# A helical minibinder on single-stranded DNA-binding protein

The starting design is a 90-residue, four-helix minibinder set against the strands and a neighbouring loop of single-stranded DNA-binding protein from Pseudomonadota. Every structure and binding effect described here comes from computation, not measurement.

Target: MATRGVNKVILIGNLGADPEVRYTPSGDAVANVRLATSETWKDRATGELQERTEWHNVVFFGKTAEIVKQYLRKGSKIYVEGKLRTRKWQTQDGQDRYTTEVVVDMGGTMQMLDSRQGSASSVPLEDTPPPARSRPTTPDAARPSHPDSGGFGDGADFDDDIPF

Starting design: SEEELEEFEELFEEVEELAAEREEEEPGLLEMIRRAVRILRENLPLMTPEDRRLLRAYLRVVIEEADYLLFVALERYAEKIAARVRRRAQ

Predicted structure:
Amino acid sequence: MATRGVNKVILIGNLGADPEVRYTPSGDAVANVRLATSETWKDRATGELQERTEWHNVVFFGKTAEIVKQYLRKGSKIYVEGKLRTRKWQTQDGQDRYTTEVVVDMGGTMQMLDSRQGSASSVPLEDTPPPARSRPTTPDAARPSHPDSGGFGDGADFDDDIPF
Amino acid sequence: SEEELEEFEELFEEVEELAAEREEEEPGLLEMIRRAVRILRENLPLMTPEDRRLLRAYLRVVIEEADYLLFVALERYAEKIAARVRRRAQ
Repeated sequence: MATRGVNKVILIGNLGADPEVRYTPSGDAVANVRLATSETWKDRATGELQERTEWHNVVFFGKTAEIVKQYLRKGSKIYVEGKLRTRKWQTQDGQDRYTTEVVVDMGGTMQMLDSRQGSASSVPLEDTPPPARSRPTTPDAARPSHPDSGGFGDGADFDDDIPF
Repeated sequence: SEEELEEFEELFEEVEELAAEREEEEPGLLEMIRRAVRILRENLPLMTPEDRRLLRAYLRVVIEEADYLLFVALERYAEKIAARVRRRAQ
């Protein structure tokens, strides 16, 4: 309760492209995704389903950004808790403009909502993984199974000296 | 040292120039970076040698890659530095 307001964004949506990821000199990851949220309704006049999609830029820092790099792809469905960050800027003719992003850092979270089975995108009946998925059986595909994700924290050695 | 401060000023100016070149692609980037650089300039004399070394690395990687996410990371670092310096002064 040290703050006077609430800055909270909650989104569920799908990635429109693979994440963009960079590493800082301290070894921390920074990631950006374009996240789509959609709503649908039926047009009363025509009976047709209508759809509106809103696009969000979501920036991840730290360990969550590593998870984004490792596991998320175009089409991945995620749950996000973050906060708004808005930059004010001026056009060349002096008009004010605003750019808004969702930021996910230690105060936020991301959860993957996809099962390992792609049928969730086409047949939402069962939560059954595809039999004999070839992806995890080769050494080349062992990347998705990183049981030592705690190793991502090596760049946090500054935590002893830094209060964040 | 005076040479170190001049080096940082040159790096700051180059980062701002690169942000200005990217402004049409990333609207608002120049003002974000000008604010970050102002914060860093104001706190530079109060930063530890380790903090200054890391700052130099941030500035150089931003200059080398000129990537939006690295500009964002620099701005975030500037805010963390200002908060850290403020706590030490209390």

Binder helix 4 lies along the strands. Its L69 nestles among target E20, V21, R22, V30, A31 and N32, while Y68 hydrogen-bonds to target R87 and E101, and V72 and R76 meet target F61. Salt bridges join binder D67 to target R22, binder E75 and E79 to target R85, and binder R76 to target D105. Helix 3 covers the target's P25 loop with L54, A57, Y58 and V61, and binder P27 rests against target W89.

Each trial alters the template, the best design so far, which is initially the starting design.

## The strands around target V30

Trial 1, G28S+L54A+L69R+K80L, is predicted to be very harmful. No reliable pose emerges, so only the old contacts offer clues. Binder L69R puts a positive charge where leucine sat close to target R22, and L54A shortens a side chain covering target P25 and S26. Either could be costly.

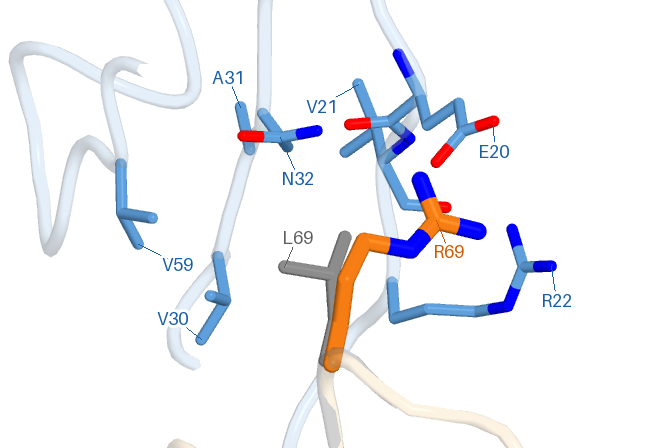
L69R, overlaid on the earlier pose near target R22, V30 and N32, with the old side chain gray, the new one orange and target residues blue. Here and below, any dashes link polar atoms that lie close in one sampled model; the description keeps to bonds found in a majority of the models.

In trial 2, E31D+Y58W+L69N+E79V, predicted affinity decreases sharply. The model again cannot place the binder with confidence. Asparagine at binder position 69 offers little nonpolar surface to target V30 and A31. The variant also enlarges the ring beside target P25 and removes an acid paired with target R85, so the blame cannot be assigned.

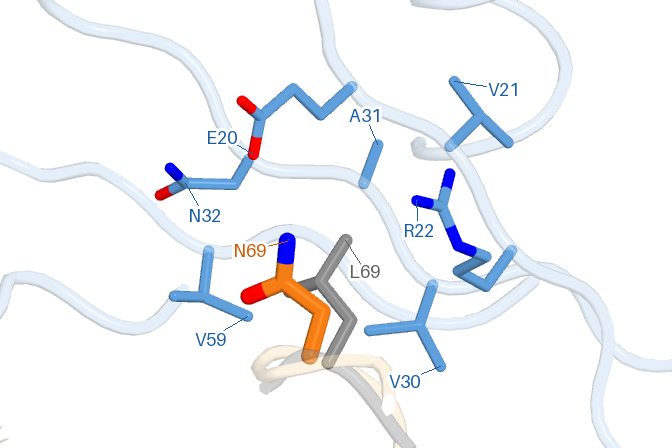
L69N, overlaid on the earlier pose among target V21, R22, V30 and A31.

## Target W89 and the P25 loop

Trial 3, E23I+P27Y+L54I+R84M, underperforms badly in silico. Binder Y27 keeps the backbone hydrogen bond to target R87 but loses proline's contact with target W89. Binder I54, branched nearer the backbone than leucine, leaves target P25 and only grazes S26. The pose shifts, and binder Y68 loses its bond to target R87. Nonpolar character alone seems insufficient here without the matching shape.

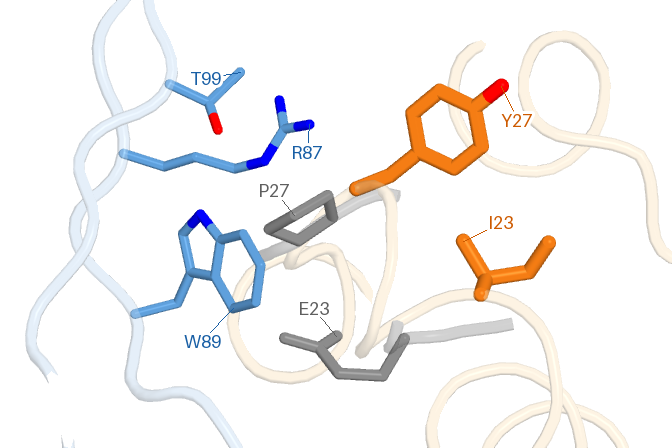
P27Y and E23I, with target R87, W89 and T99.

Trial 4, V61A+E64K+A82L+R84E, is inferior by the score. Of the replaced residues, only binder V61 had a lasting contact, with target P25, and alanine does not keep it. Binder A57 also leaves that proline. New contacts, including binder A73 with target T24 and V30, apparently do not compensate.

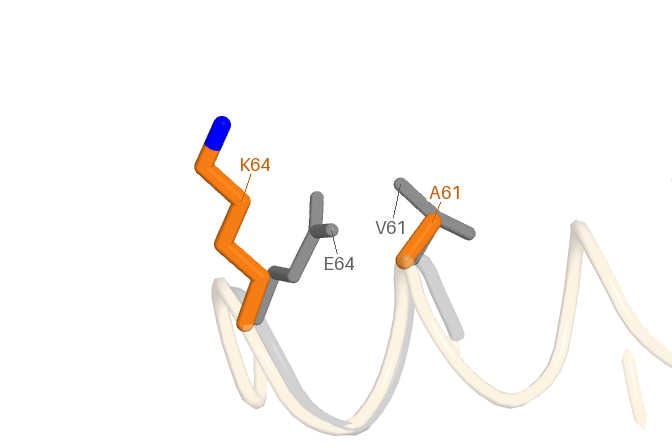
V61A and E64K, with the old binder overlaid on the new pose and no target residue close enough to draw.

The variant in trial 5, E31Q+E50R+R84M, is less likely to bind, by the model. Binder Q31 settles against target W89, which the glutamate only brushed, and the other substitutions lie clear of the target. Binder A57 and V61 both lose target P25, although binder Y77 reaches it. That rearrangement may matter, but the contacts do not show what causes it.

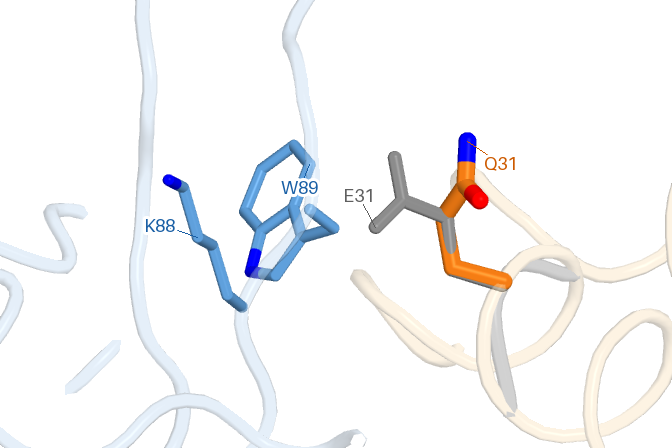
E31Q beside target K88 and W89, with the old binder overlaid on the new pose.

With M32D+Y58D+E75D+E79W, trial 6, predicted affinity decreases. Binder D58 hydrogen-bonds to target S26 but gives up the ring's contact with target T24 and P25. Binder D32 loses methionine's contact with target R87, and neither the shorter D75 nor the uncharged W79 keeps a salt bridge to target R85. The pose moves, and the new polar bonds seem a poor exchange for these losses.

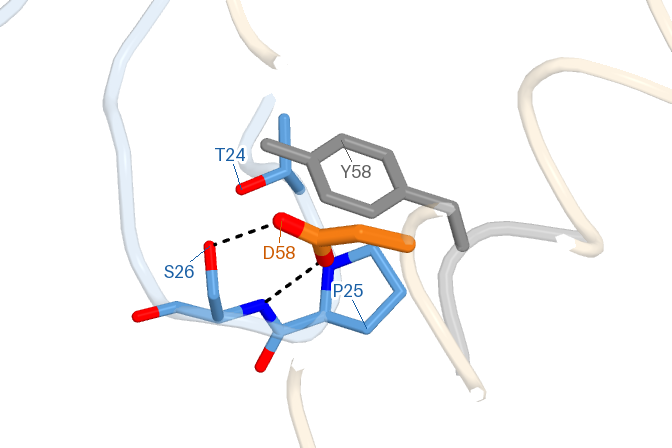
Y58D against target T24, P25 and S26.

## Helix 4 between target R22 and F61

Trial 7, R35N+L70Y+R76H, is predicted to be helpful. Binder N35 removes a positive charge near target R85, probably easing repulsion. Binder Y70 keeps leucine's contact with target R22 and adds a hydrogen bond to the backbone of target Y23. Binder H76 stays against target F61 but gives up the salt bridge to target D105. Elsewhere, binder Y58 gains hydrogen bonds to target T24 and S26, while binder P27 and Y68 loosen their hold on target R87. No substitution can be credited alone, and all three enter the template.

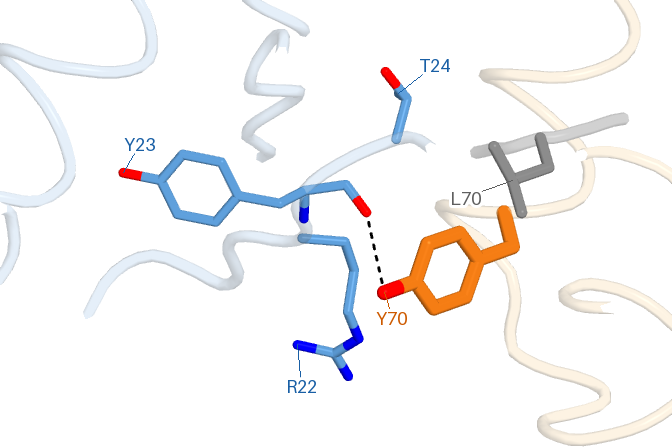
L70Y beside target R22, Y23 and T24.

Trial 8, Y58V+L69F+Y70V+K80Q, is far inferior by the score. The variant has no dependable pose. Valines at binder positions 58 and 70 cannot make the tyrosines' hydrogen bonds to the target's Y23–S26 stretch. Phenylalanine keeps position 69 nonpolar, but its rigid ring may fit poorly where leucine sat.

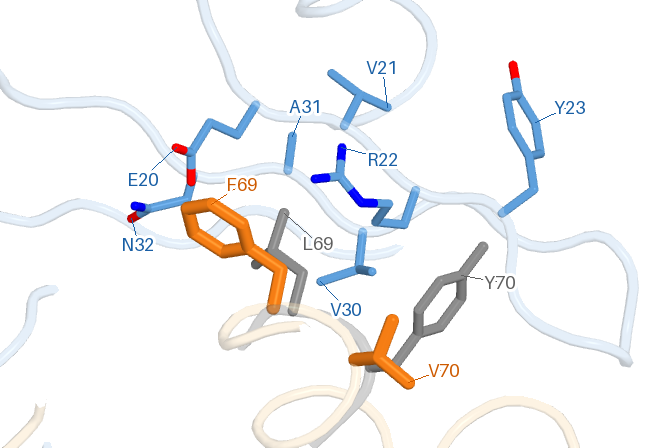
L69F and Y70V, overlaid on the earlier pose near target R22, Y23, V30 and N32.

Trial 9, A57F+D67E+H76F+R87V, leaves the design much less likely to bind, by the model. Its placement is uncertain, so explanations are tentative. Binder F57 may crowd target P25, and E67 lengthens the acid paired with target R22. Binder F76 replaces the histidine beside target F61 with a ring that cannot make ordinary hydrogen bonds. The binder's own R87 had no lasting target contact.

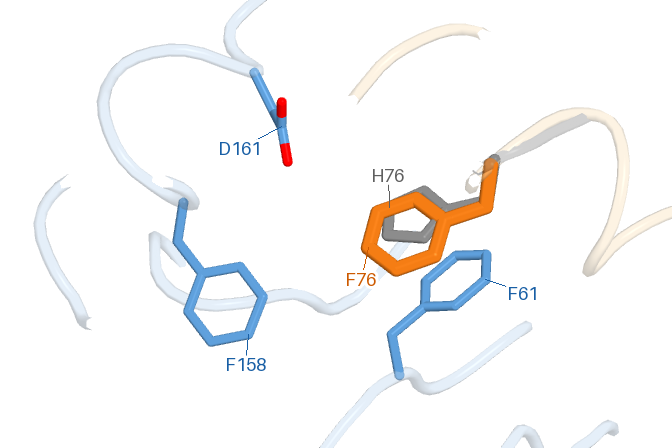
H76F, overlaid on the earlier pose with target F61, F158 and D161.

## Helix 3 against target P25

In trial 10, E10R+L46K+V61E, predicted affinity decreases steeply. Binder E61 still touches target P25, but sets a carboxylate against a nonpolar ring. The pose shifts, binder L54 leaves the proline, and binder Y58 loses its bond to target T24. Binder positions 10 and 46 lie off the interface, so any effect of theirs is probably indirect.

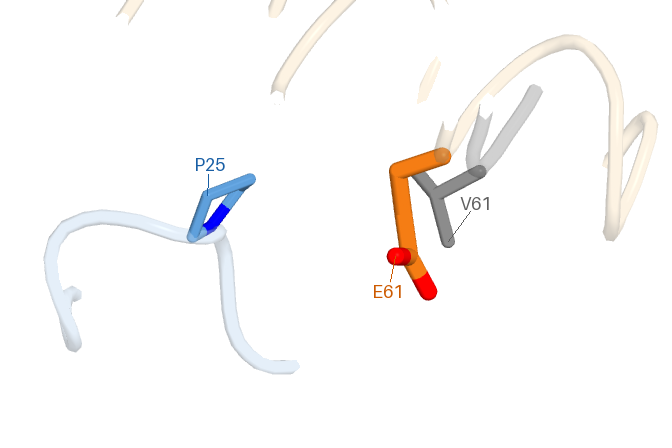
V61E next to target P25.

Trial 11, E50G+V61E+A66K, underperforms the template in silico. Binder E61 again meets target P25, this time without a change of pose, and neither G50 nor K66 engages the target. The contacts explain little. Two losses with V61E suggest that valine suits the proline better, although glycine could also weaken binder helix 3.

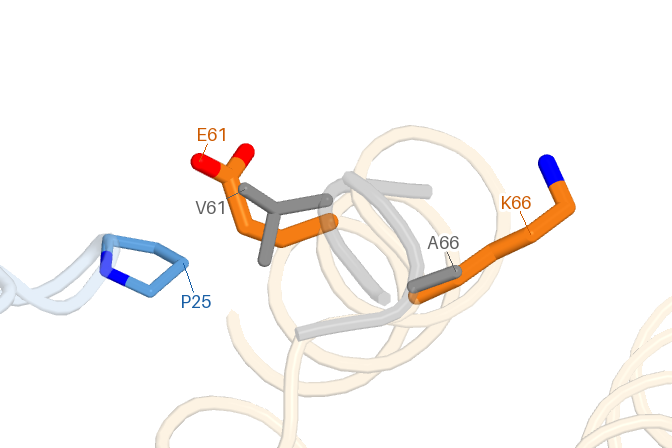
V61E and A66K, with target P25.

## The strands bearing target R85, R87 and E101

Trial 12, A57N+Y68K+E75I+E79S, is predicted to be harmful. Lysine might seem a natural partner for target E101, yet binder K68 hardly reaches it, whereas tyrosine made a hydrogen bond. Nearby target R87 may repel the new charge. Binder I75 and S79 give up the salt bridges to target R85, and N57 remains against target P25. The shifted pose gains a salt bridge from binder E26 to target R87, apparently too little in return.

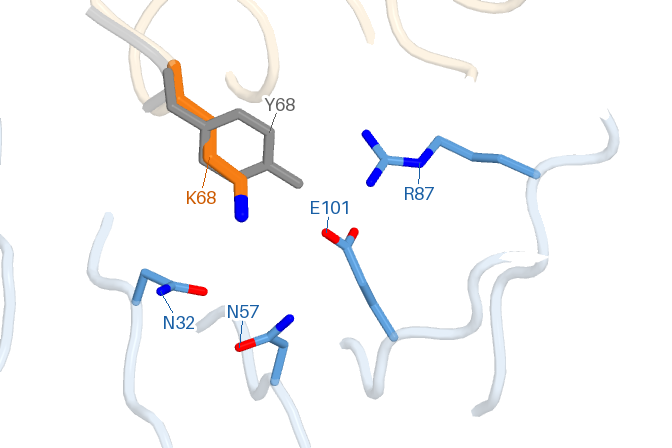
Y68K among target N32, N57, R87 and E101.

Trial 13, E23F+E50M+Y68R, fares far worse than the template in silico. No convincing pose is found. Binder E23 only skimmed target W89 and binder E50 had no lasting contact, which makes Y68R the likeliest cause. As with lysine, a positive charge may be unwelcome so near target R87.

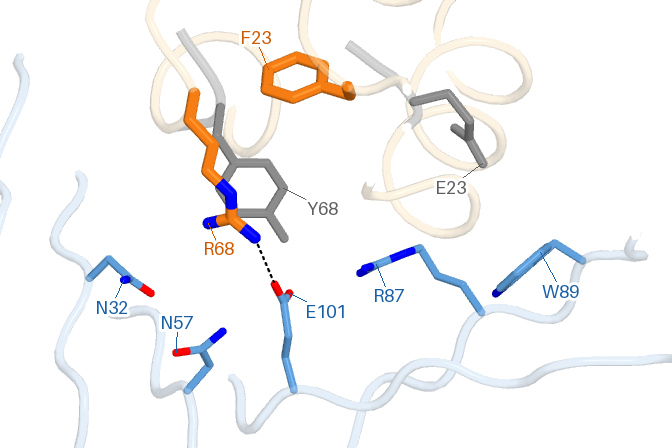
Y68R and E23F, overlaid on the earlier pose near target R87, W89 and E101.

Trial 14, E23W+G28E+A57L, is markedly inferior by the score. Binder E28 adds contact with target W89 and a hydrogen bond to target T99, L57 stays on target P25, and W23 finds no partner. These contacts do not account for the loss. The pose shifts, perhaps because the binder loop needs glycine's flexibility or position 57 has little spare room.

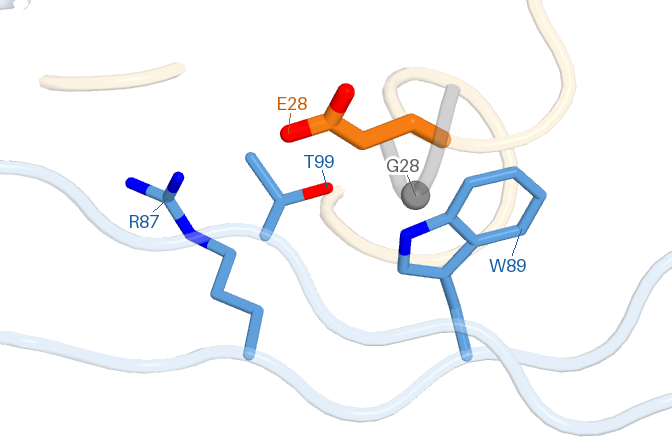
G28E with target R87, W89 and T99.

Trial 15, E3A+V72S+E75W+R87Y, outperforms the template in silico. Binder W75 trades a salt bridge for broad contact with target F61, R85 and V103, a patch suited to an indole, which can lie against both nonpolar groups and arginine. Binder S72 stays beside target F61 and hydrogen-bonds to target R85, perhaps offsetting the bridge that binder E79 also loses. Binder E26 and P27 gain bonds to target R87, and binder E31 to the backbone of target K88. Binder A3 and Y87 remain off the interface. All four substitutions are carried forward, their separate effects unresolved.

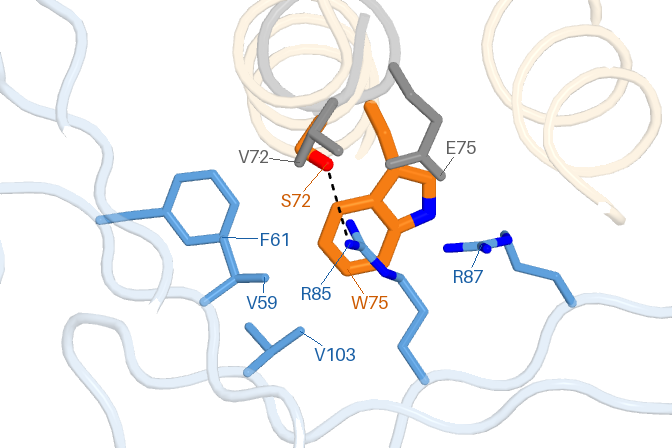
E75W and V72S with target V59, F61, R85, R87 and V103.

## The rim and centre of the interface

Trial 16, E23G+E26Y+L29V+L54Q, is predicted to be strongly harmful. Binder Y26 cannot keep the salt bridge to target R87, and polar Q54 abandons target P25 and S26. Binder positions 23 and 29 had only glancing contacts. Hydrogen bonds from binder E31, Y58 and Y68 also disappear, suggesting that losses at the rim spread across the interface.

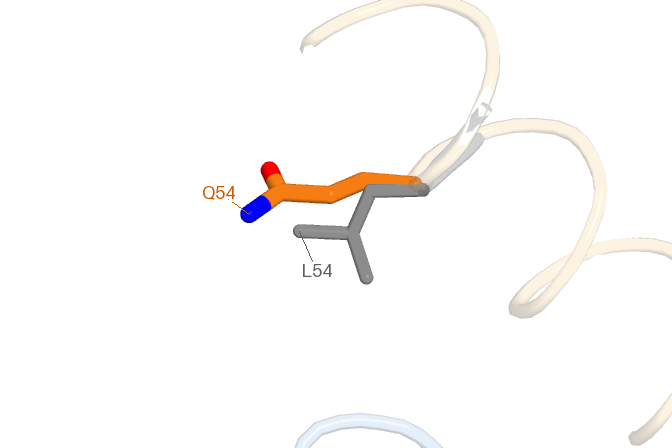
L54Q, with the old binder overlaid on the new pose and no target residue near enough to draw.

After L29Y+Y68F+L69Y, trial 17, the design is far less likely to bind, by the model. Binder Y68 hydrogen-bonded to target R85, R87 and E101, whereas F68, lacking the hydroxyl, makes no lasting contact. Binder Y69 keeps some of leucine's neighbours but loses target V21 and V30. Binder Y29 gains contact with target R87, which seems small compensation.

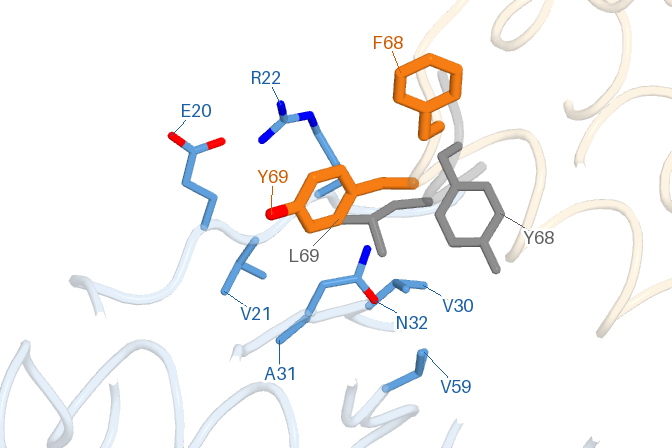
L69Y and Y68F, with target E20, V21, R22, V30, A31 and N32.

## What the target asks of a binder

The best design overall comes from trial 15. It carries E3A+R35N+L70Y+V72S+E75W+R76H+R87Y, is superior to the start by the score, and has a confidently predicted interface.

Final design: SEAELEEFEELFEEVEELAAEREEEEPGLLEMIRNAVRILRENLPLMTPEDRRLLRAYLRVVIEEADYLYFSALWHYAEKIAARVRYRAQ

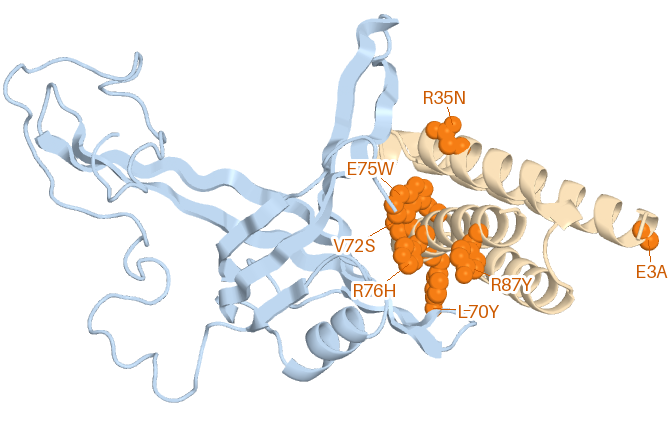
The whole final complex, with the target pale blue, the binder pale orange and side chains that differ from the start as orange spheres.

Because substitutions always came in groups, each preference is an inference. At the centre, the predictions favor binder L69 against target V21 and V30, flanked by tyrosines: Y68 bonding to target R85, R87 and E101, and Y70 to the backbone of target Y23. Around target F61 and R85, they favor a broad aromatic at binder position 75, a small hydrogen-bonding residue at 72 and histidine at 76.

On the target's P25 loop, the model prefers the close nonpolar fit of binder L54, A57 and V61, with Y58 supplying both ring and hydroxyl. At the rim, it favors acids at binder positions 26 and 67, facing target R87 and R22, and binder P27 against target W89.

The predictions argue against positive charge at binder position 68 and perhaps 35, polar or aromatic replacements for L69, larger residues at 57, and shortened or polar side chains at 54 and 61. An added contact seems to help only when these supporting contacts stay in place.